# Fitting a nanobody to an acidic protein surface

The site considered here, on an AMP-dependent synthetase and ligase from Alphaproteobacteria, mixes acidic side chains with exposed backbone and a few nonpolar groups. Water already solvates the charged and polar parts well, so a binder must compensate for the water it displaces. Every structure and binding effect described here is predicted by computation, not measured.

Target sequence: MIQIELYTNNQDEYAELFESVFNFKPIEEKPGWRQLRHPTYFDIMLFSPPPDKSGQSEFLLPKPGEGGKGIEVVICVKELANLRDAVIDRGFECSEIRHPPWGGVEFLFKLEEGYLFRVKQPPTFAE

Starting nanobody: QVQLQESGGGLVQPGGSLRLSCAASGTTLDRKKVGWYRQAPGKERELVASIRGRDITKYAESVEGRFTISRDNVKNTLYLQMNSLKPEDTAMYYCRDHYSDSWGQGTQVTVSS

Here is the predicted structure of the unmutated complex.
């Protein structure tokens, strides 16, 4: 099981997104912490680090747009239709839908901190 | 470049009302996460209200039931209707676009007798 932890103060709106649009299930909820699970994708943890008063904290909440550089999380879905609109309708910015020449369909969305997600419906053998 | 300009602040007596406006340029406000913050002297800036997506709103506990956030996508303008104002609402009020982390210069609201 892969678990991905994101530092954020936006736990409630991110949890709602992953639950409602991507069918993650809540596993644990407490102040400053949410853990969600999808049976086939991964766990996502949403953590509010305490304010860094010393400049020495190992938990750094990125400024908007400064987080998640050099990484993207890919969610491979069976059916992409309507997912982009559902993400936009919850206040998240999305790319245009792409149709790569090798097949499939995809789009990107980004969380406020800069964490980048790719939603991909890959070409399948049966389809 | 995103630019935000607040207006509508002023002096008002307790129990009065004000409507703040935030005109946006360089972006559209439709379905974006945008909000109002305030800062009283000697205090940290705090969230007052935010709106995102299909009008999903969030309010600070101290203003819930008294303030209403809304936006007009034709005018590209964010609003804060402030009713039943209290001296504790006295602050500089700022508009913010959360994705670009852009702030307006603020508009002063003063509630006193």
């Amino acid at each position: 099981m892969i678990q991905i932890e994101l530092y954020t103060n936006n736990q409630d709106e991110y949890a709602e997104l992953f639950e409602s649009v991507f069918n993650f299930k809540p596993i644990e909820e407490k102040p400053g912490w949410r853990q969600l699970r999808h049976p086939t994708y991964f766990d996502i943890m949403l953590f509010s680090p305490p304010p860094d008063k010393s400049g020495q904290s190992e938990f750094l909440l990125p400024k908007p747009g400064e987080g998640g550089k050099g990484i993207e999380v890919v969610i491979c879905v069976k059916e992409l239709a309507n997912l982009r609109d559902a993400v936009i309708d919850r206040g998240f910015e999305c790319s245009e839908i792409r149709h790569p020449p090798w097949g499939g369909v995809e789009f990107l969305f980004k969380l406020e901190e800069g964490y980048l997600f790719r939603v991909k419906q890959p070409p399948t053998f049966a389809e | 470049q995103v630019q935000l300009q607040e207006s509508g602040g002023g002096l008002v007596q307790p129990g009065g009302s004000l409507r703040l406006s935030c005109a946006a340029s360089g972006t559209t406000l439709d379905r974006k996460k945008v909000g109002w913050y305030r800062q009283a002297p000697g205090k940290e800036r705090e969230l007052v209200a935010s709106i995102r997506g299909r009008d999903i709103t969030k309010y600070a506990e101290s203003v819930e039931g008294r303030f209403t956030i809304s936006r007009d996508n034709v005018k590209n303008t964010l609003y804060l209707q402030m009713n039943s104002l209290k001296p504790e609402d006295t602050a500089m009020y700022y508009c913010r676009d959360h994705y670009s982390d852009s702030w307006g210069q603020g508009t002063q609201v003063t509630v006193s007798s």

Residues are numbered sequentially along each chain, not by an antibody scheme. Each trial is compared with the incumbent, the best design so far.

## 1. Asparagine in place of Asp101

Binder Asp101, in CDR3, rests against target Pro64. What happens when it becomes a neutral amide?

Predicted binding is improved, and the substitution is kept. Asn101 still touches Pro64, while binder Asp97 now lies near the similarly charged target Glu93. The contacts do not explain the gain, though shedding a negative charge may suit this acidic surface.

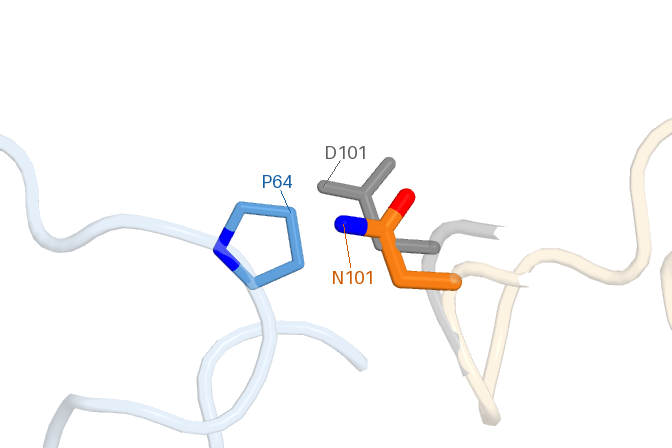
Asparagine (orange) in place of Asp101 (gray), with target Pro64 in blue. Dashes in these pictures mark polar contacts in a single prediction; a bond that most other predictions lack is treated as absent in the text.

## 2. Tryptophan in place of Tyr99

In CDR3, binder Tyr99 lies against target Phe92, Glu93, Leu111 and Glu112. How does a larger aromatic group fare?

The variant scores below the incumbent and is dropped. Trp99 gains target Lys110 but loses Phe92, so its extra bulk may fit less well in this pose.

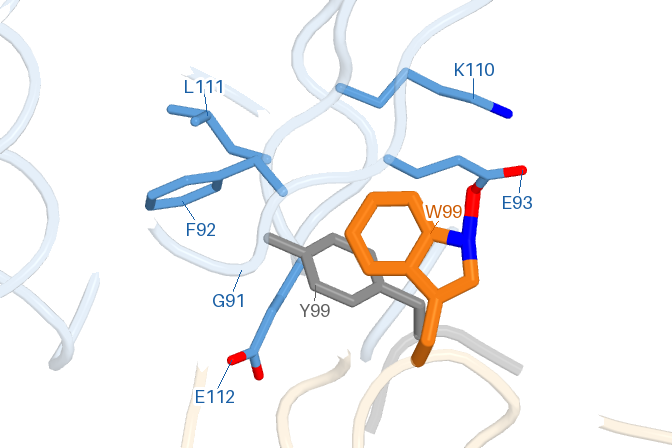
Tryptophan in place of Tyr99, with target Phe92, Glu93, Lys110, Leu111 and Glu112.

## 3. Glutamate in place of Arg96

Binder Arg96, also in CDR3, forms a salt bridge with target Glu112. What does reversing its charge do?

Predicted binding is greatly reduced, and no reliable complex emerges. Glutamate probably turns an attraction into a repulsion.

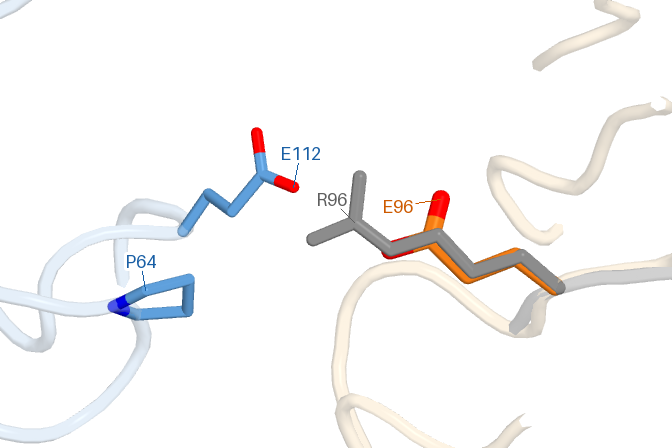
Glutamate in place of Arg96, overlaid on the incumbent's pose beside target Pro64 and Glu112.

## 4. Isoleucine in place of Arg31

Binder Arg31, in CDR1, touches target Ile88 and pairs with Asp89. Does a nonpolar side chain suit this spot?

The modelled interaction gets much weaker, leaving the nanobody's placement uncertain. Isoleucine might complement Ile88, but it cannot replace the salt bridge, which is the likely cost.

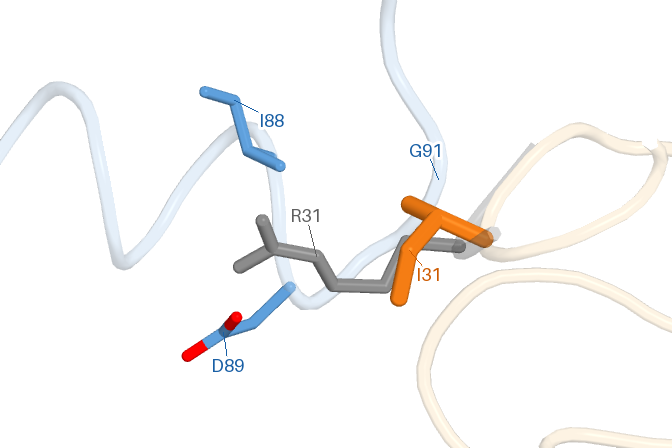
Isoleucine in place of Arg31, with target Ile88, Asp89 and Gly91.

## 5. Proline in place of Gly53, tyrosine in place of His98, tryptophan in place of Tyr99

Binder Gly53, in CDR2, only grazes target residues Ile88 to Gly91. In CDR3, His98 hydrogen-bonds to target Glu112, and Tyr99 contacts target Phe92, Glu93, Leu111 and Glu112. What follows from enlarging all three?

Predicted binding is improved, and this variant becomes the incumbent. The nanobody shifts, setting Pro53 against target Gly91, Phe92 and Glu93. Trp99 now spans target Glu93, Cys94, Ser95, Leu108, Phe109 and Lys110, with a backbone hydrogen bond to Lys110. Tyr98 finds no lasting partner.

Binder Lys33 gains a backbone hydrogen bond to target Glu93 but loses its salt bridge to Glu13, and binder Arg31 loses its bridge to Asp89. The shift may give tryptophan a fit it lacks in trial 2, although no single substitution can be credited from this result.

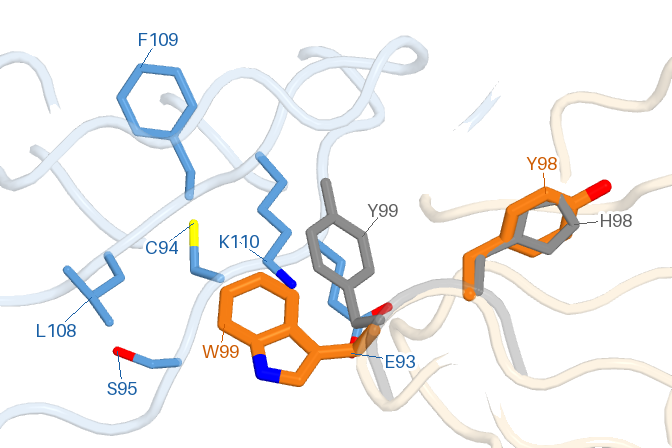
Tryptophan in place of Tyr99 and tyrosine in place of His98, with the old binder overlaid on the new pose near target Glu93 to Ser95 and Leu108 to Lys110.

## 6. Valine in place of Trp99

Binder Trp99 connects the target loop at Glu93 to Ser95 with the strand at Leu108 to Lys110. Can a small, branched hydrocarbon do that job?

This design scores far below the incumbent and has no dependable pose. Valine is probably too short to cover both segments.

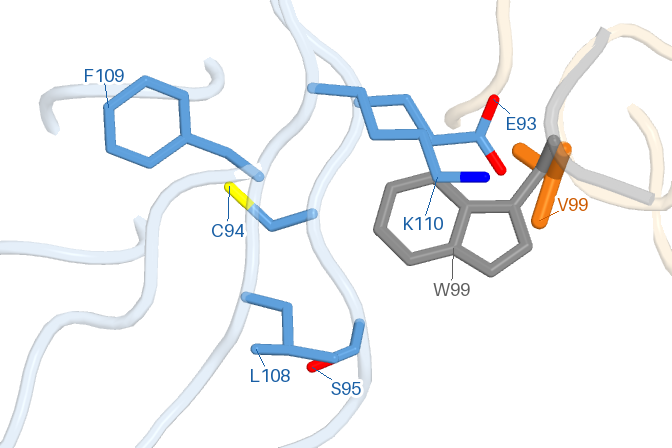
Valine in place of Trp99, overlaid on the incumbent's pose by target Glu93 to Ser95 and Leu108 to Lys110.

## 7. Asparagine in place of Arg54, leucine in place of Arg96, leucine in place of Trp99

Binder Arg54, in CDR2, hydrogen-bonds to the backbone of target Asp89. Binder Arg96 now just brushes target Pro64 and Gly65, while Trp99 covers the loop and strand. How does the combination fare?

Predicted binding is sharply reduced, with no trustworthy structure. Losing two positive charges and the indole ring could each contribute, but their effects cannot be separated.

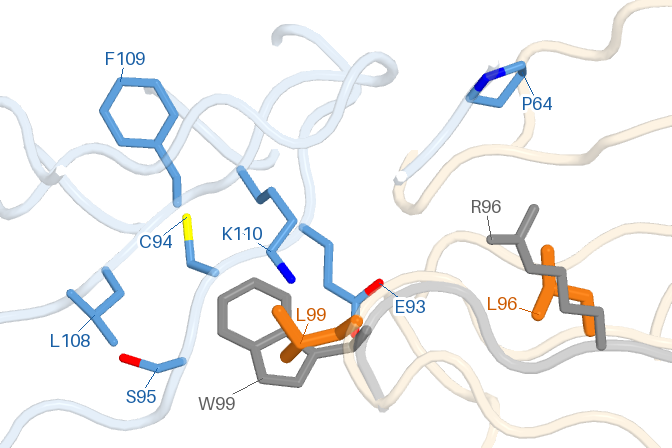
Leucine in place of both Trp99 and Arg96, with target residues including Pro64, Glu93 and Lys110.

## 8. Arginine in place of Lys32, glutamate in place of Lys33, serine in place of Arg54

In the binder's CDR1, Lys32 and Lys33 form salt bridges with target Glu93 and Glu112 respectively, while binder Arg54 contacts target Asp89. What comes of redistributing these charges?

The modelled interaction becomes far weaker, and its geometry is uncertain. The drop in net positive charge plausibly disfavors an acidic site, though no one substitution is isolated.

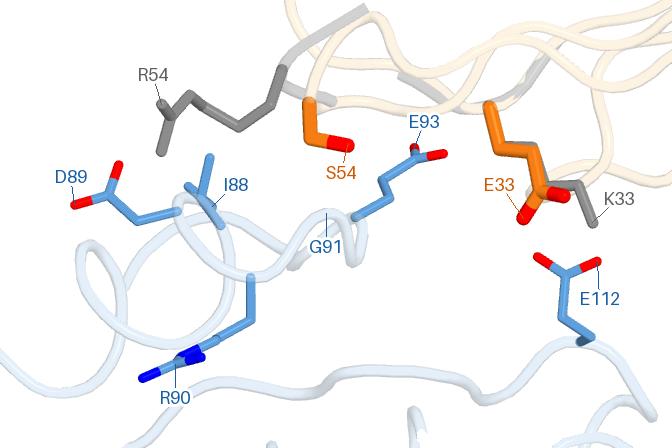
Serine in place of Arg54 and glutamate in place of Lys33, overlaid on the incumbent's pose near target Asp89, Glu93 and Glu112.

## 9. Valine in place of Arg52, lysine in place of Arg54, glutamate in place of Arg96

Binder Arg52, in CDR2, pairs with target Glu13 and Glu112 and hydrogen-bonds to the Gly91 backbone. Binder Arg54 touches target Asp89, and Arg96 skims target Pro64 and Gly65. Are these arginines replaceable together?

The variant scores far below the incumbent and cannot be placed reliably. Valine cannot make the polar contacts of Arg52, and glutamate may add repulsion, but the blame cannot be apportioned.

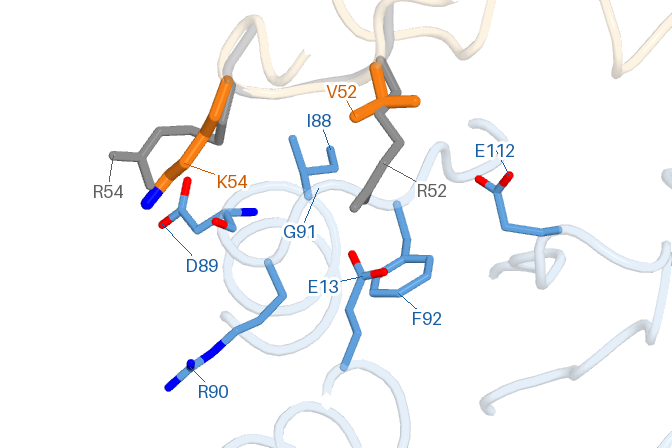
Valine in place of Arg52 and lysine in place of Arg54, overlaid on the incumbent's pose near target Glu13, Asp89, Gly91 and Glu112.

## 10. Tyrosine in place of Arg54

Binder Arg54 leans on target Asp89 and hydrogen-bonds to its backbone. Will an aromatic hydrogen-bond donor serve?

Predicted binding is greatly reduced, and no convincing pose appears. Arginine's charge and flexible reach may both matter beside Asp89.

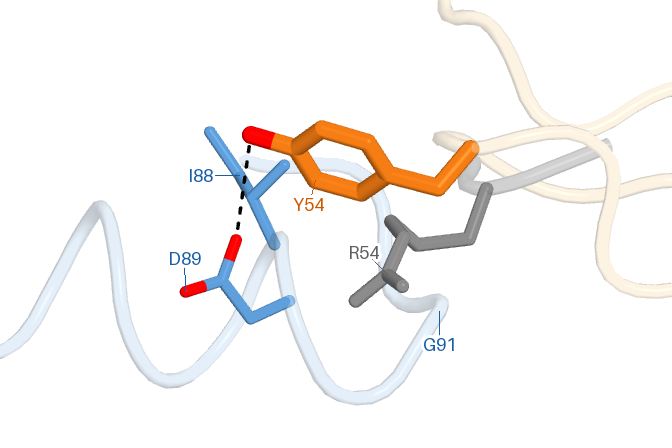
Tyrosine in place of Arg54, with target Ile88, Asp89 and Gly91.

## 11. Aspartate in place of Trp99

The target patch under binder Trp99 includes both Glu93 and Lys110. How does a carboxylate fare there?

The modelled interaction gets much weaker, with no clear arrangement. Aspartate offers little packing surface and may be repelled by Glu93.

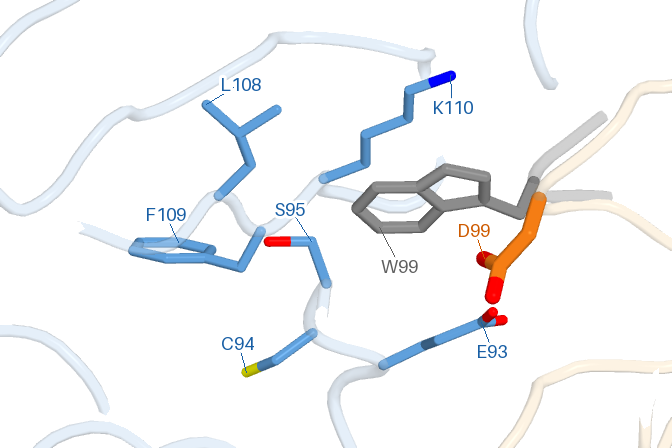
Aspartate in place of Trp99, overlaid on the incumbent's pose by target Glu93 to Ser95 and Leu108 to Lys110.

## 12. Phenylalanine in place of Trp99

Binder Trp99 lays two fused rings across the target's loop and strand. What happens with a single ring?

The design scores far below the incumbent, and its contacts cannot be read with confidence. Aromatic character alone seems insufficient, which points to the indole's size or shape.

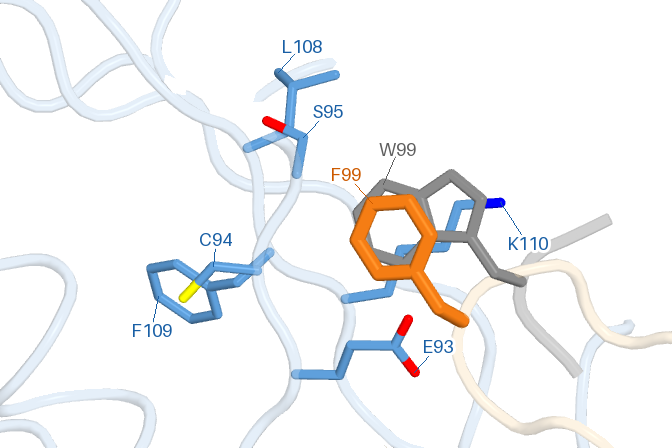
Phenylalanine in place of Trp99, with target Glu93 to Ser95 and Leu108 to Lys110.

## 13. Arginine in place of Lys32, glycine in place of Pro53, valine in place of Trp99

All three binder residues touch target Glu93, with Lys32 forming a salt bridge to it. What does changing them together do?

Predicted binding is greatly reduced. The pose shifts: Arg32 only grazes Glu93, Gly53 hardly meets the target, and Val99 packs against Glu93 alone. The starting salt bridges from binder Arg31 to target Asp89 and from Lys33 to target Glu13 return, but apparently cannot offset the lost contacts.

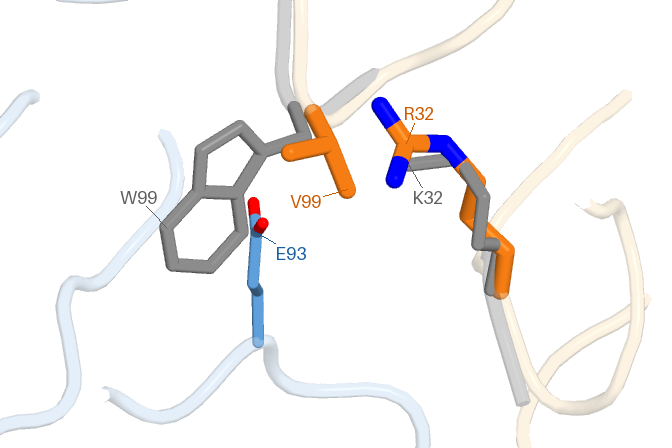
Valine in place of Trp99 and arginine in place of Lys32, with the old binder overlaid on the new pose beside target Glu93.

## 14. Serine in place of Trp99

Binder Trp99 combines broad packing with a backbone hydrogen bond to target Lys110. Does a small polar residue suit the position?

The modelled interaction is far weaker, and the complex is poorly defined. Serine has the same backbone groups, so the missing side-chain surface is the likelier cause.

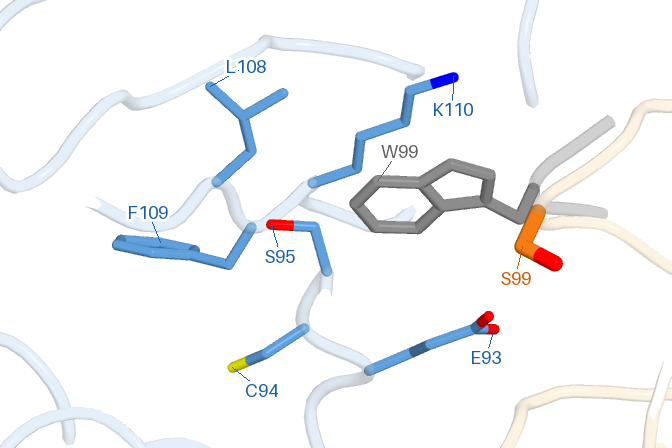
Serine in place of Trp99, overlaid on the incumbent's pose by target Glu93 to Ser95 and Leu108 to Lys110.

## 15. Leucine in place of Pro53

Binder Pro53 sits against target Gly91, Phe92 and Glu93. How does a longer, more flexible hydrocarbon compare?

It scores far below the incumbent. Leu53 touches target Ile88 and Gly91 but leaves Phe92 and Glu93, and the salt bridge from binder Glu44 to target Lys63 disappears. Proline's compact ring may fit better while also holding CDR2 in shape.

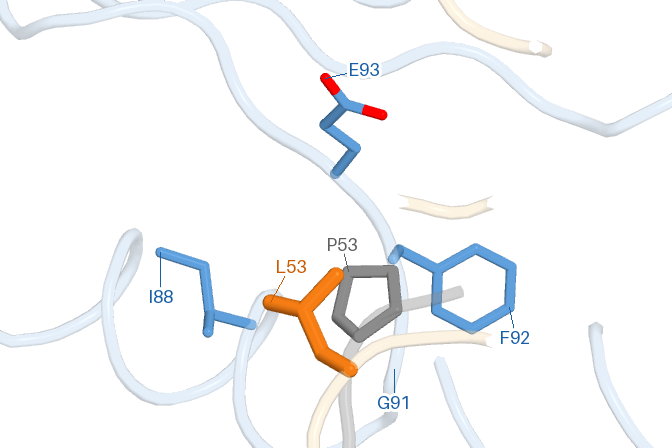
Leucine in place of Pro53, with target Ile88, Gly91, Phe92 and Glu93.

## 16. Asparagine in place of Lys33

Binder Lys33 makes a salt bridge with target Glu112 and a backbone hydrogen bond to Glu93. What does a shorter, neutral side chain do?

The modelled interaction gets stronger, and the substitution is carried forward. Asn33 keeps the backbone bond, while binder Lys58, in CDR2, now pairs with Glu112. That handover may explain why the charge is dispensable, though not clearly why the design improves.

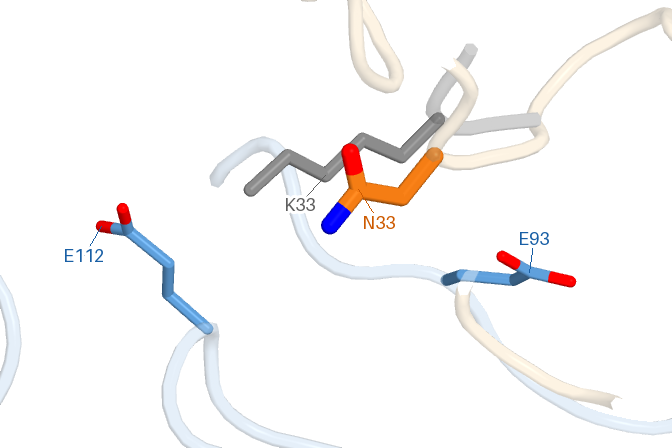
Asparagine in place of Lys33, with target Glu93 and Glu112.

## 17. Tyrosine in place of Trp99

Binder Trp99 still covers target Glu93 to Ser95 and Leu108 to Lys110. How does the starting residue fare in this setting?

Predicted binding is greatly reduced, so tryptophan stays. Tyr99 keeps the backbone hydrogen bond but touches only target Glu93 and Lys110. The contrast with trial 2 suggests that the preferred ring depends on the surrounding residues and the pose.

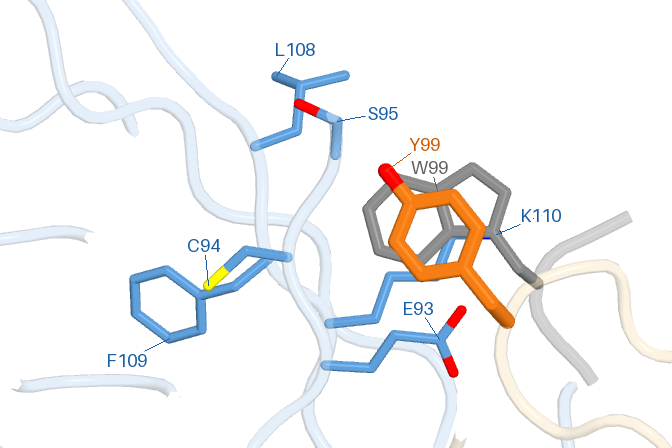
Tyrosine in place of Trp99, with target Glu93 to Ser95 and Leu108 to Lys110.

## What the predictions favor

The best design comes from trial 16. It scores far above the start, with a confidently predicted interface, and carries Asn33, Pro53, Tyr98, Trp99 and Asn101.

Final nanobody: QVQLQESGGGLVQPGGSLRLSCAASGTTLDRKNVGWYRQAPGKERELVASIRPRDITKYAESVEGRFTISRDNVKNTLYLQMNSLKPEDTAMYYCRDYWSNSWGQGTQVTVSS

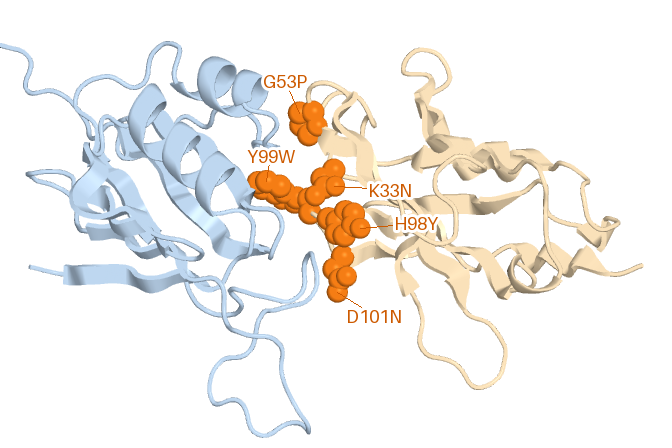
The final complex, with the target pale blue, the binder pale orange and side chains that differ from the start as orange spheres.

In this pose, the predictions favor tryptophan at binder position 99, spanning the target's loop and strand, and proline at 53, against target Gly91 to Glu93. Basic binder residues meet the surrounding acids: Lys32 pairs with Glu93, Arg52 with Glu13, Arg54 with Asp89 and Lys58 with Glu112. Of these four, only Arg54 is tested alone. Neutral asparagine is favored at 33 and 101, while the separate value of Tyr98, which ends up against target Pro64, is unknown.

The predictions argue against smaller side chains at 99, leucine at 53 and tyrosine at 54, and, in the earlier pose, isoleucine at 31. Every variant that adds an acidic residue scores far lower. Overall, they favor closely fitted packing and backbone hydrogen bonds, with positive charges placed where the target's acids can reach them.